Refining an antibody Fv against glutaredoxin

The target is glutaredoxin from Pseudomonadota: MAKITIYTTMFCPYCIRAKKLLKSKGQEFEEIDIGEHPRERAVMMEKAGGARTVPQIFIGDRHVGGCDDLYALERAGKLDPLLA

The starting antibody Fv is: VH: QVQLQQSDAELVKPGASVKISCKASGYTITDYLMHWAKQKPEQGLEWIGYIDPKTGNTKYNEKFKGKATLTADKSSSTAYMQLNSLTSEDSAVYFCKREYGPHWGQGTTLTVSS VL: DIQMTQSPASLSVSVGETVTITCRASENIKDLLAWYQQKQGKSPQLLVYAADYLVDGVPSRFSGSGSGTQYSLKINSLQSEDFGSYYCQHDLGFLWTFGGGTRLEIK

Modelled complex:
């Protein structure tokens, strides 16, 4: 069962949108808030290849990307196989 | 404790330029976009544009291209908006606003008068 | 550019009444919509973001709803402190458009 991690900040509407999709698939996930947490922000950026925006989504070892990337996988029918 | 402190009200003549500042405290300015908005008396809000203080990259509402120039100084944690070729239509309150959340500057009143 | 049509432009109501303010977007804005309250001479105050997420500390008589191109802010049992101006705003692509605003006045 793949572990899902999502990096977020407060008041981020794209973060809310990404979480809604994952919840609609019945998935639980670890949410890591980077607001006012510079170490967590740095960890996110390193794991995401330098990306500095939220959300950043990881399914197991795979960096999916942000909200638009998650929805692109869903539209392509490729998200469900990753959630196995 | 996030605070955006804007510069004082300005009274200027037509044709002049003005530079409004927005000093950020309680967070790292390069972590978030800074937006600017205009509000004429008894009128609604208009989006001017944003700056990414980390890169200097900007995006403008087309209405304000050539009127507004957005910059930022990372070392002083301050964003700036310069308004050029002022007319009475530029008389308004101008706000800075951090992306995400409730963090608005207090507003800077600009009065353009002969 | 995404247009935001907010209605009504003004509304005269009494304390205790329920009001609904609406915003229509010219295209799907994917629930990336915020609502603000602004008192005379003050900065806007965020009430709702992501269409229906109420900000902590905002009274529960406020609620946001809607999806796609149609969004609403509802205020149940108005209080005297609720009079002022209200604005919707989309955030799609980090570009902003504000609705034209609604002035809510005491009758």
């Amino acid at each position: 069962m793949a572990k899902i991690t999502i990096y977020t900040t407060m008041f981020c509407p794209y973060c809310i949108r990404a979480k809604k999709l994952l919840k609609s698939k019945g998935q639980e996930f670890e949410e890591i808030d980077i607001g006012e947490h510079p170490r967590e922000r740095a960890v996110m950026m390193e794991k995401a290849g330098g990306a500095r925006t939220v959300p950043q989504i990881f399914i197991g070892d795979r960096h999916v990307g942000g909200c638009d990337d998650l929805y692109a996988l869903e539209r392509a029918g490729k998200l469900d196989p990753l959630l196995a | 404790q996030v605070q955006l402190q804007q510069s004082d009200a300005e009274l200027v003549k037509p044709g002049a330029s003005v530079k409004i500042s927005c000093k950020a405290s309680g967070y790292t300015i390069t972590d978030y976009l800074m937006h600017w908005a205009k509000q004429k008396p008894e009128q609604g809000l208009e989006w001017i544009g944003y700056i990414d203080p980390k890169t200097g990259n900007t995006k403008y509402n087309e209405k304000f291209k050539g009127k507004a120039t957005l910059t930022a100084d990372k070392s002083s944690s301050t964003a700036y908006m310069q308004l050029n070729s002022l007319t009475s239509e530029d008389s308004a309150v101008y706000f800075c606003k951090r992306e995400y959340g409730p963090h608005w500057g207090q507003g800077t009143t600009l009065t353009v008068s002969s | 550019d995404i247009q935001m049509t907010q209605s009504p432009a003004s509304l005269s109501v009494s304390v205790g009444e329920t009001v609904t303010i609406t915003c229509r977007a010219s295209e799907n804005i994917k629930d990336l919509l915020a609502w603000y309250q602004q008192k005379q001479g003050k900065s806007p105050q965020l009430l709702v973001y992501a269409a229906d997420y109420l900000v902590d500390g905002v009274p529960s008589r406020f609620s946001g709803s809607g999806s796609g191109t149609q969004y609403s802010l509802k205020i149940n049992s108005l209080q005297s402190e609720d009079f002022g101006s209200y604005y919707c705003q989309h955030d799609l692509g980090f570009l902003w458009t504000f609705g034209g605003g609604t002035r809510l006045e005491i009758k």

All structures and effects on binding described here are computed predictions, not measurements.

The first design changes L:lysine 30 to tyrosine, L:leucine 32 to tyrosine and L:leucine 92 to isoleucine (H: and L: mark the heavy and light chains, each numbered sequentially; target residues have no prefix). It is predicted to be very damaging. Originally L:Lys30 lies against Arg17, and L:Leu32 against Pro13 and Tyr14. The variant cannot be placed reliably on the target, so contacts cannot explain the loss. The starting Fv remains the incumbent, the best design so far and the basis for the next.

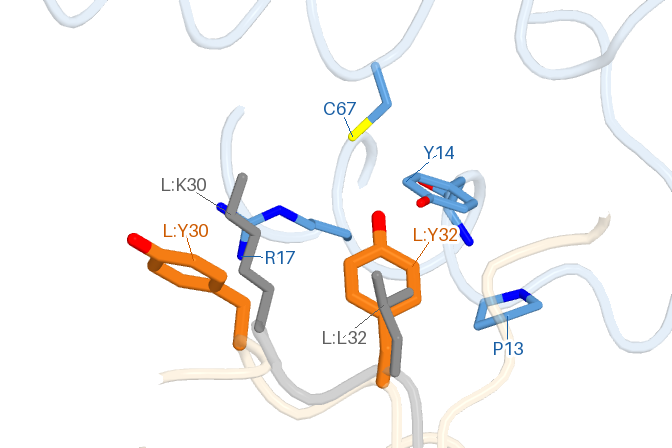
L:Tyr30 and L:Tyr32 overlaid on the earlier pose near Pro13, Tyr14 and Arg17, with old side chains gray, new ones orange and target residues blue. The close-ups each come from a single predicted structure, whose polar contacts are dashed; only those that persist from model to model count as bonds in the text.

Changing H:tyrosine 32 to leucine and L:leucine 92 to alanine is expected to hurt. Leucine has no hydroxyl to keep the tyrosine's hydrogen bonds to Thr9 and Arg41. The backbone of L:Ala92 bonds to Tyr14, but L:Gly93 and L:Phe94 lose their hold on that residue.

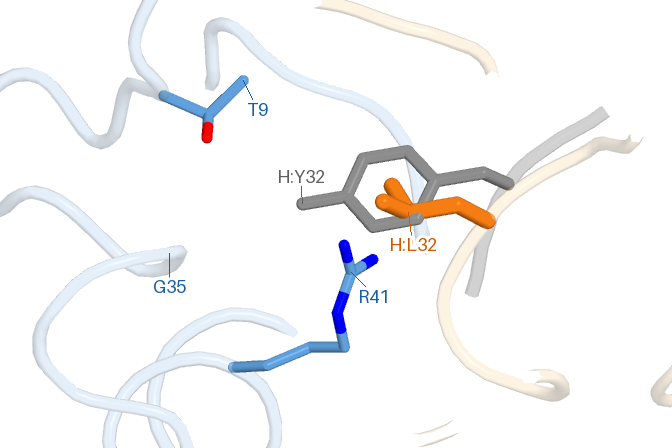
H:tyrosine 32 to leucine, beside Thr9, Gly35 and Arg41.

Next, H:aspartate 31 to glutamate and H:tyrosine 100 to leucine give a predicted loss. Glutamate preserves the salt bridge to Arg41, making leucine the likelier cause: the tyrosine spreads across Thr9, Phe11, Cys12 and Pro13, whereas its replacement reaches only Cys12.

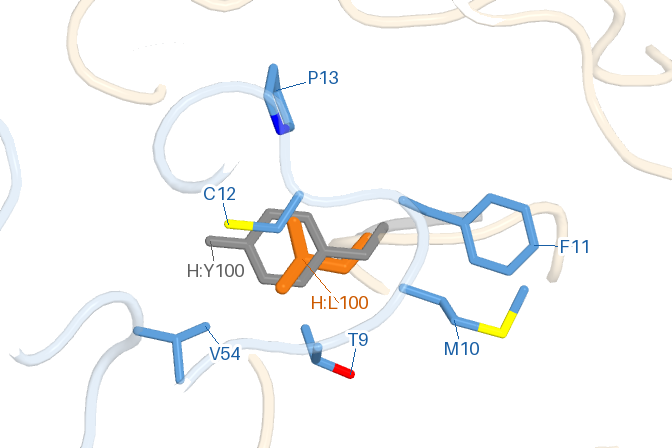
H:tyrosine 100 to leucine, near Thr9, Phe11, Cys12 and Pro13.

The fourth design changes H:threonine 30 to aspartate, H:aspartate 31 to tryptophan and H:lysine 54 to asparagine, and is predicted to boost binding. Tryptophan trades the Arg41 salt bridge for broad contact with Arg41, Met45 and Arg52. H:Asn54 stays against Arg52 without lysine's repelling charge, and H:Asp30 keeps the backbone hydrogen bond to it. Wider packing and less repulsion plausibly outweigh the lost salt bridges, including that from H:Asp52 to Arg52. This becomes the incumbent.

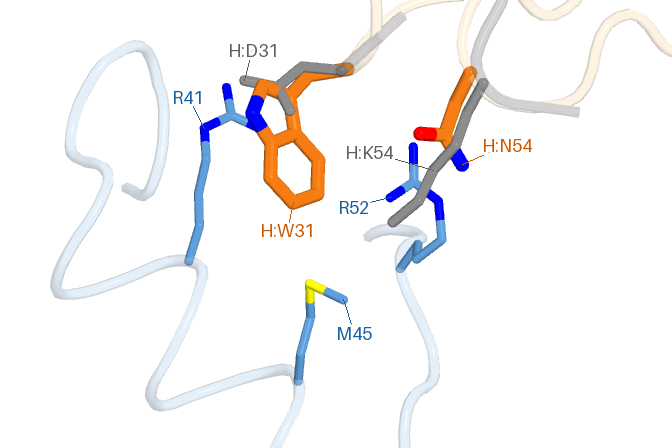
H:aspartate 31 to tryptophan and H:lysine 54 to asparagine, with Arg41, Met45 and Arg52.

Pairing H:glycine 101 to aspartate with L:leucine 32 to phenylalanine is expected to help. H:Asp101, like the glycine, only grazes Phe11. The larger L:Phe32 retains Pro13 and Tyr14 and extends to Arg17, whose charged group can interact favorably with an aromatic ring. Elsewhere, H:Asp30 gains a salt bridge to Arg52, and L:Asp31 replaces L:Asp52 as the partner of Lys20. Neither change is tested alone, and both pass into the new incumbent.

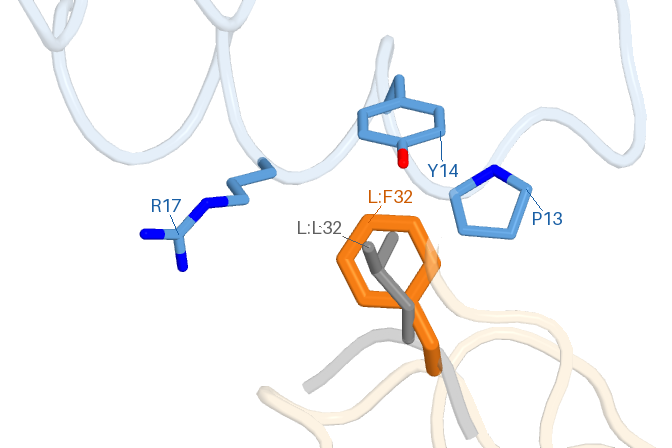
L:leucine 32 to phenylalanine, beside Pro13, Tyr14 and Arg17.

Changing H:tyrosine 100 to phenylalanine and H:proline 102 to valine is predicted to diminish binding. Without its hydroxyl, the ring no longer meets Thr9. Valine still touches Phe11 but may leave the loop less rigid than proline does. Either could matter, and neither is kept.

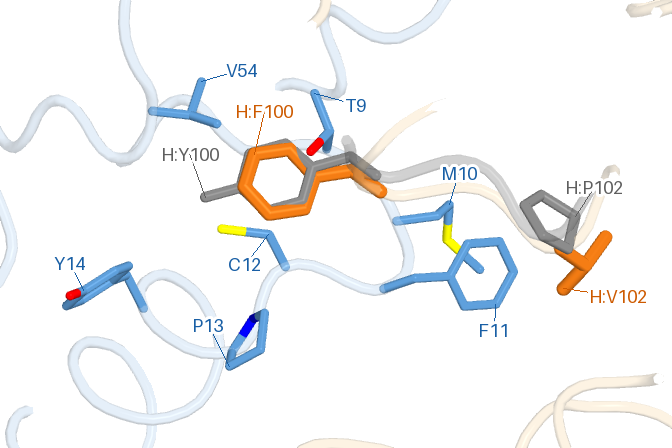
H:tyrosine 100 to phenylalanine and H:proline 102 to valine, near Thr9, Phe11 and Pro13.

The seventh design, L:phenylalanine 32 to tyrosine with L:valine 55 to isoleucine, is predicted to be harmful. L:Tyr32 still meets Pro13, Tyr14 and Arg17, and L:Ile55 still meets Phe11, so local contacts explain little. Farther away, H:Arg98 loses its salt bridge to Glu36, which may contribute.

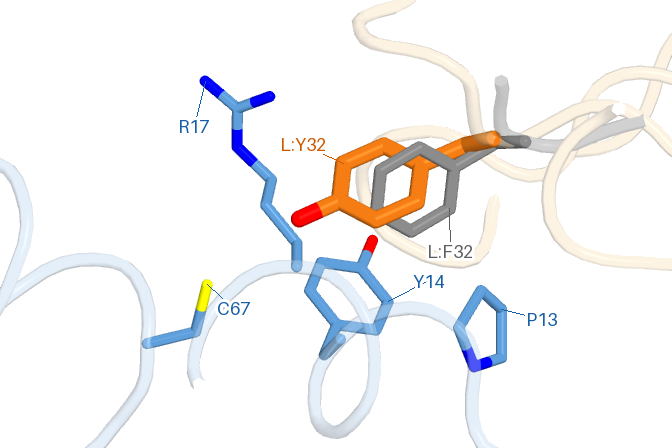
L:phenylalanine 32 to tyrosine, with Pro13, Tyr14 and Arg17.

Together, L:phenylalanine 32 to serine and L:phenylalanine 94 to alanine bring a large predicted loss. Serine only brushes Pro13 and Tyr14, and alanine gives up the contact with Tyr14. Stripping both rings from this patch probably costs more than the rearranged salt bridges elsewhere can repay.

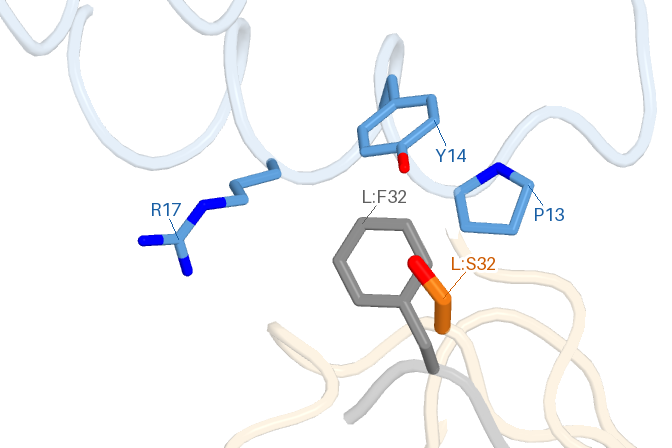
L:phenylalanine 32 to serine, near Pro13, Tyr14 and Arg17.

The ninth design changes L:leucine 92 to aspartate, L:glycine 93 to arginine and L:phenylalanine 94 to tyrosine. It is predicted to be advantageous. Where leucine scarcely reached Tyr14, aspartate forms a hydrogen bond, and arginine lies against Tyr14 in place of glycine's backbone bond. L:Tyr94 makes no lasting contact, suggesting that its neighbors have taken over the hold on Tyr14. All three changes enter the incumbent.

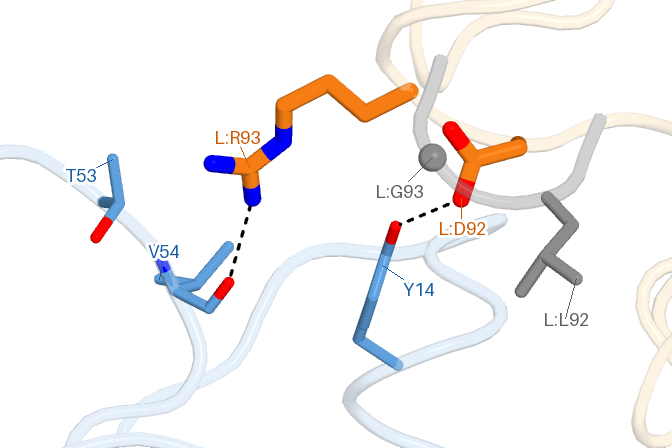
L:leucine 92 to aspartate and L:glycine 93 to arginine near Tyr14, Thr53 and Val54, with the old binder overlaid on the new pose.

Changing H:tyrosine 100 to leucine while returning L:arginine 93 to glycine is expected to hurt badly. Leucine keeps Thr9 and Cys12 but loses Phe11 and Pro13. Glycine lets go of Tyr14, and the hydrogen bond from L:Asp92 disappears too, so both chains seem to loosen at once.

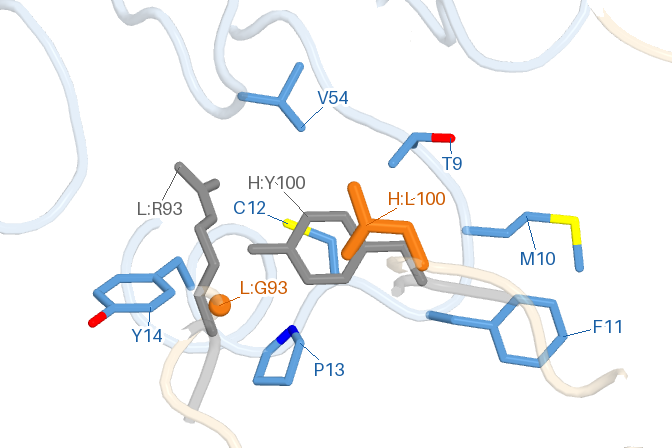
H:tyrosine 100 to leucine and L:arginine 93 to glycine, with target residues Thr9 through Tyr14.

A design with H:proline 102 to aspartate and L:tyrosine 53 to arginine is predicted to diminish binding sharply. Proline rests against Phe11, whereas aspartate, a poor chemical match for that nonpolar ring, hardly reaches it. Arginine keeps the tyrosine's contact with Ile16 but not with Lys20, whose charge may repel it. H:Tyr100 also slips off Phe11 and Pro13.

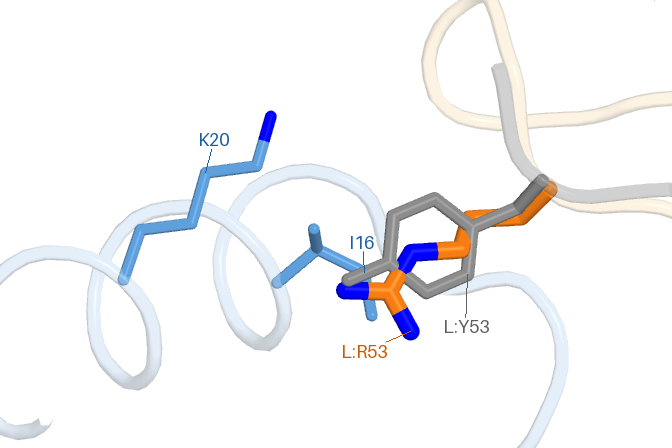
L:tyrosine 53 to arginine, beside Ile16 and Lys20.

The twelfth design, L:tyrosine 49 to leucine with L:tyrosine 53 to histidine, is predicted to be tolerated. Leucine covers Phe11 and Ile16 as tyrosine did, suggesting that nonpolar bulk suffices there. Histidine retains Ile16 and loses Lys20. With no clear gain, the incumbent stands.

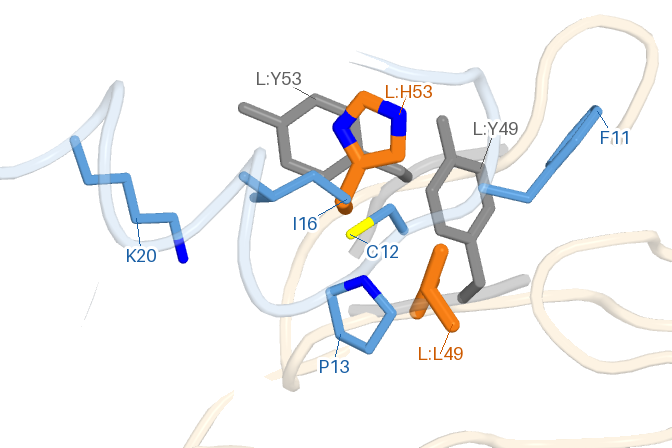
L:tyrosine 49 to leucine and L:tyrosine 53 to histidine, near Phe11, Ile16 and Lys20.

Combining H:tyrosine 100 to arginine with L:tyrosine 53 to tryptophan is predicted to be damaging. Of the tyrosine's partners, H:Arg100 retains only Cys12. Tryptophan touches Ile16 but not Lys20, which also loses its salt bridge to L:Asp31.

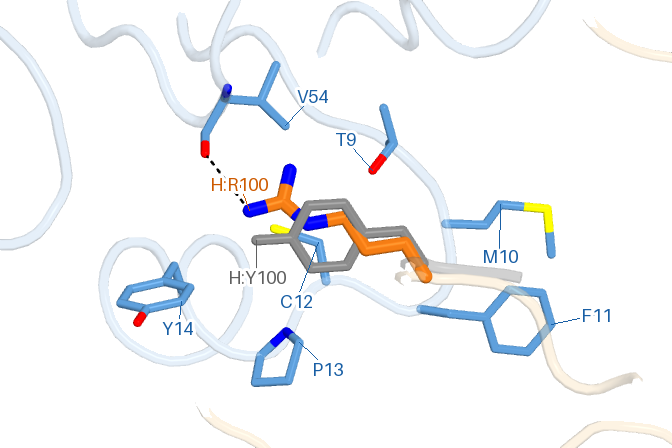
H:tyrosine 100 to arginine, with Thr9, Phe11, Cys12 and Pro13.

When H:tyrosine 100 to arginine is paired instead with H:tyrosine 27 to histidine, the result is predicted to be harmless. Arginine again meets only Cys12, but histidine adds a hydrogen bond to the existing contact with Glu36. That bond may offset a cost of arginine, or tryptophan may have caused much of the previous loss. The incumbent is unchanged.

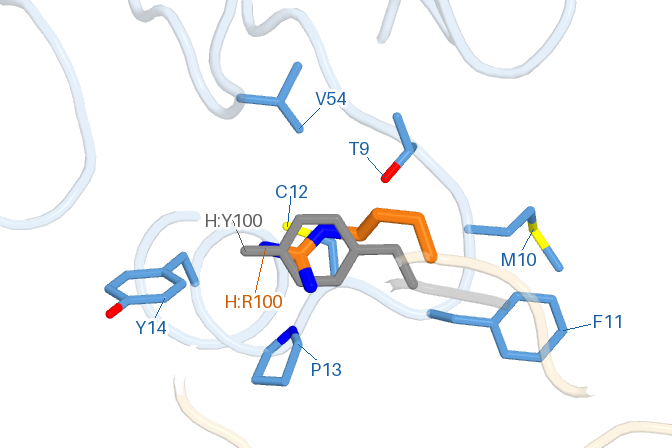
H:tyrosine 100 to arginine, beside target residues Thr9 through Tyr14.

Changing H:threonine 28 to histidine and L:tyrosine 53 to asparagine yields a predicted gain. Direct contacts do not explain it: histidine loses threonine's faint touch on Arg41, while asparagine leaves Lys20 and only skims Ile16. The interface shifts elsewhere, with H:Trp31 moving from Met45 and Arg52 to Glu36 and Pro38, and H:Val2 reaching Glu36. This design becomes the incumbent.

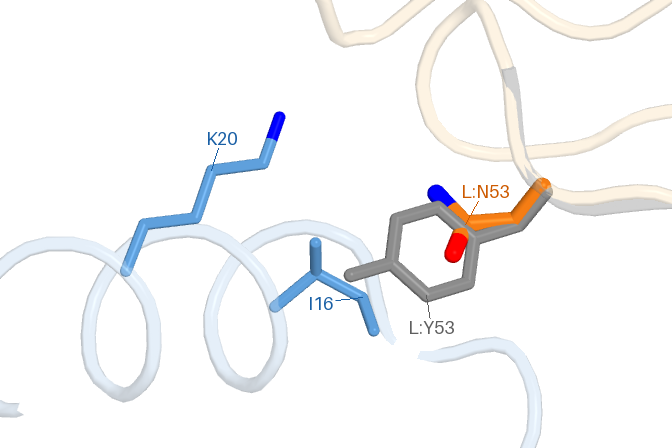
L:tyrosine 53 to asparagine, near Ile16 and Lys20.

The sixteenth design changes H:asparagine 54 to glutamine and L:aspartate 92 to valine, and is predicted to be very harmful. Valine's side chain cannot supply aspartate's hydrogen bond to Tyr14. Glutamine still lies against Arg52, but H:Asp30 loses its salt bridge there, and H:Tyr32 loses contacts with Thr9 and Gly35. Either change could be responsible.

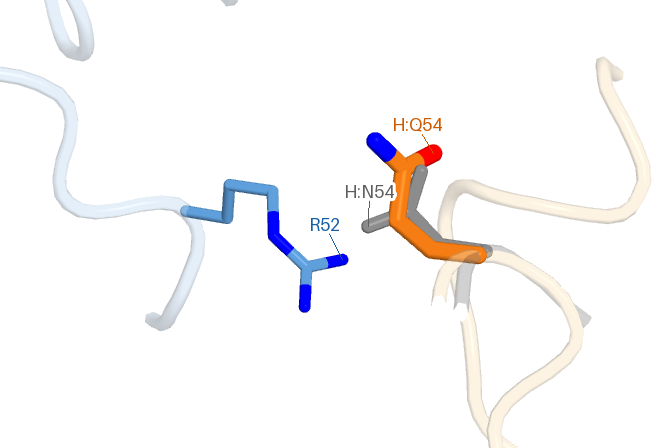
H:asparagine 54 to glutamine, beside Arg52.

The best design overall is the fifteenth, which also carries the changes of the fourth, fifth and ninth and is predicted to bind far better than the starting Fv: VH: QVQLQQSDAELVKPGASVKISCKASGYHIDWYLMHWAKQKPEQGLEWIGYIDPNTGNTKYNEKFKGKATLTADKSSSTAYMQLNSLTSEDSAVYFCKREYDPHWGQGTTLTVSS VL: DIQMTQSPASLSVSVGETVTITCRASENIKDFLAWYQQKQGKSPQLLVYAADNLVDGVPSRFSGSGSGTQYSLKINSLQSEDFGSYYCQHDDRYLWTFGGGTRLEIK

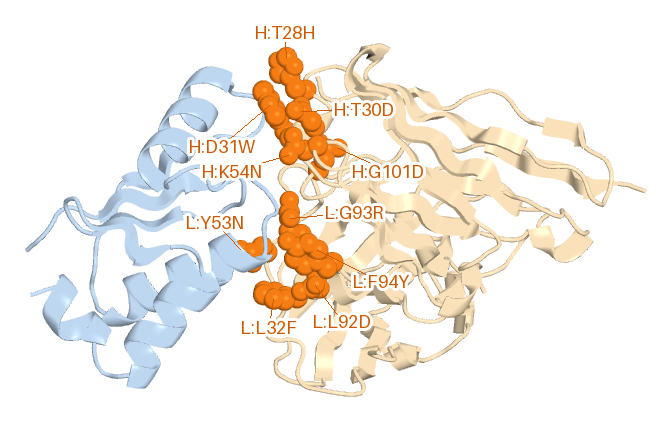
The final complex, with the target pale blue, the binder pale orange and side chains that differ from the start as orange spheres.

The predictions favor a binder that covers Phe11, Pro13, Tyr14 and Ile16 with largely nonpolar side chains. H:Tyr100 spans Thr9, Cys12 and Pro13, H:Pro102 meets Phe11, and L:Phe32 reaches from Pro13 to Arg17. Tyrosine or leucine serves at L:49 against Phe11 and Ile16. Tyr14 also appears to favor a hydrogen-bonding partner at L:92 and a long side chain at L:93.

Around Arg41 and Arg52, the favored combination is a broad ring at H:31, a hydrogen-bonding tyrosine at H:32, an acid at H:30 and a short neutral amide at H:54. H:Arg98 and L:Asp31 supply opposite charges for Glu36 and Lys20.

Because the changes come in groups, the cautions are inferences. The predictions argue against serine or tyrosine at L:32, leucine at H:32, replacing H:Pro102, removing the hold on Tyr14, and arginine or tryptophan at L:53, where close contact seems unnecessary. No design that replaces H:Tyr100 is predicted to improve binding, although arginine is tolerated there in one pairing.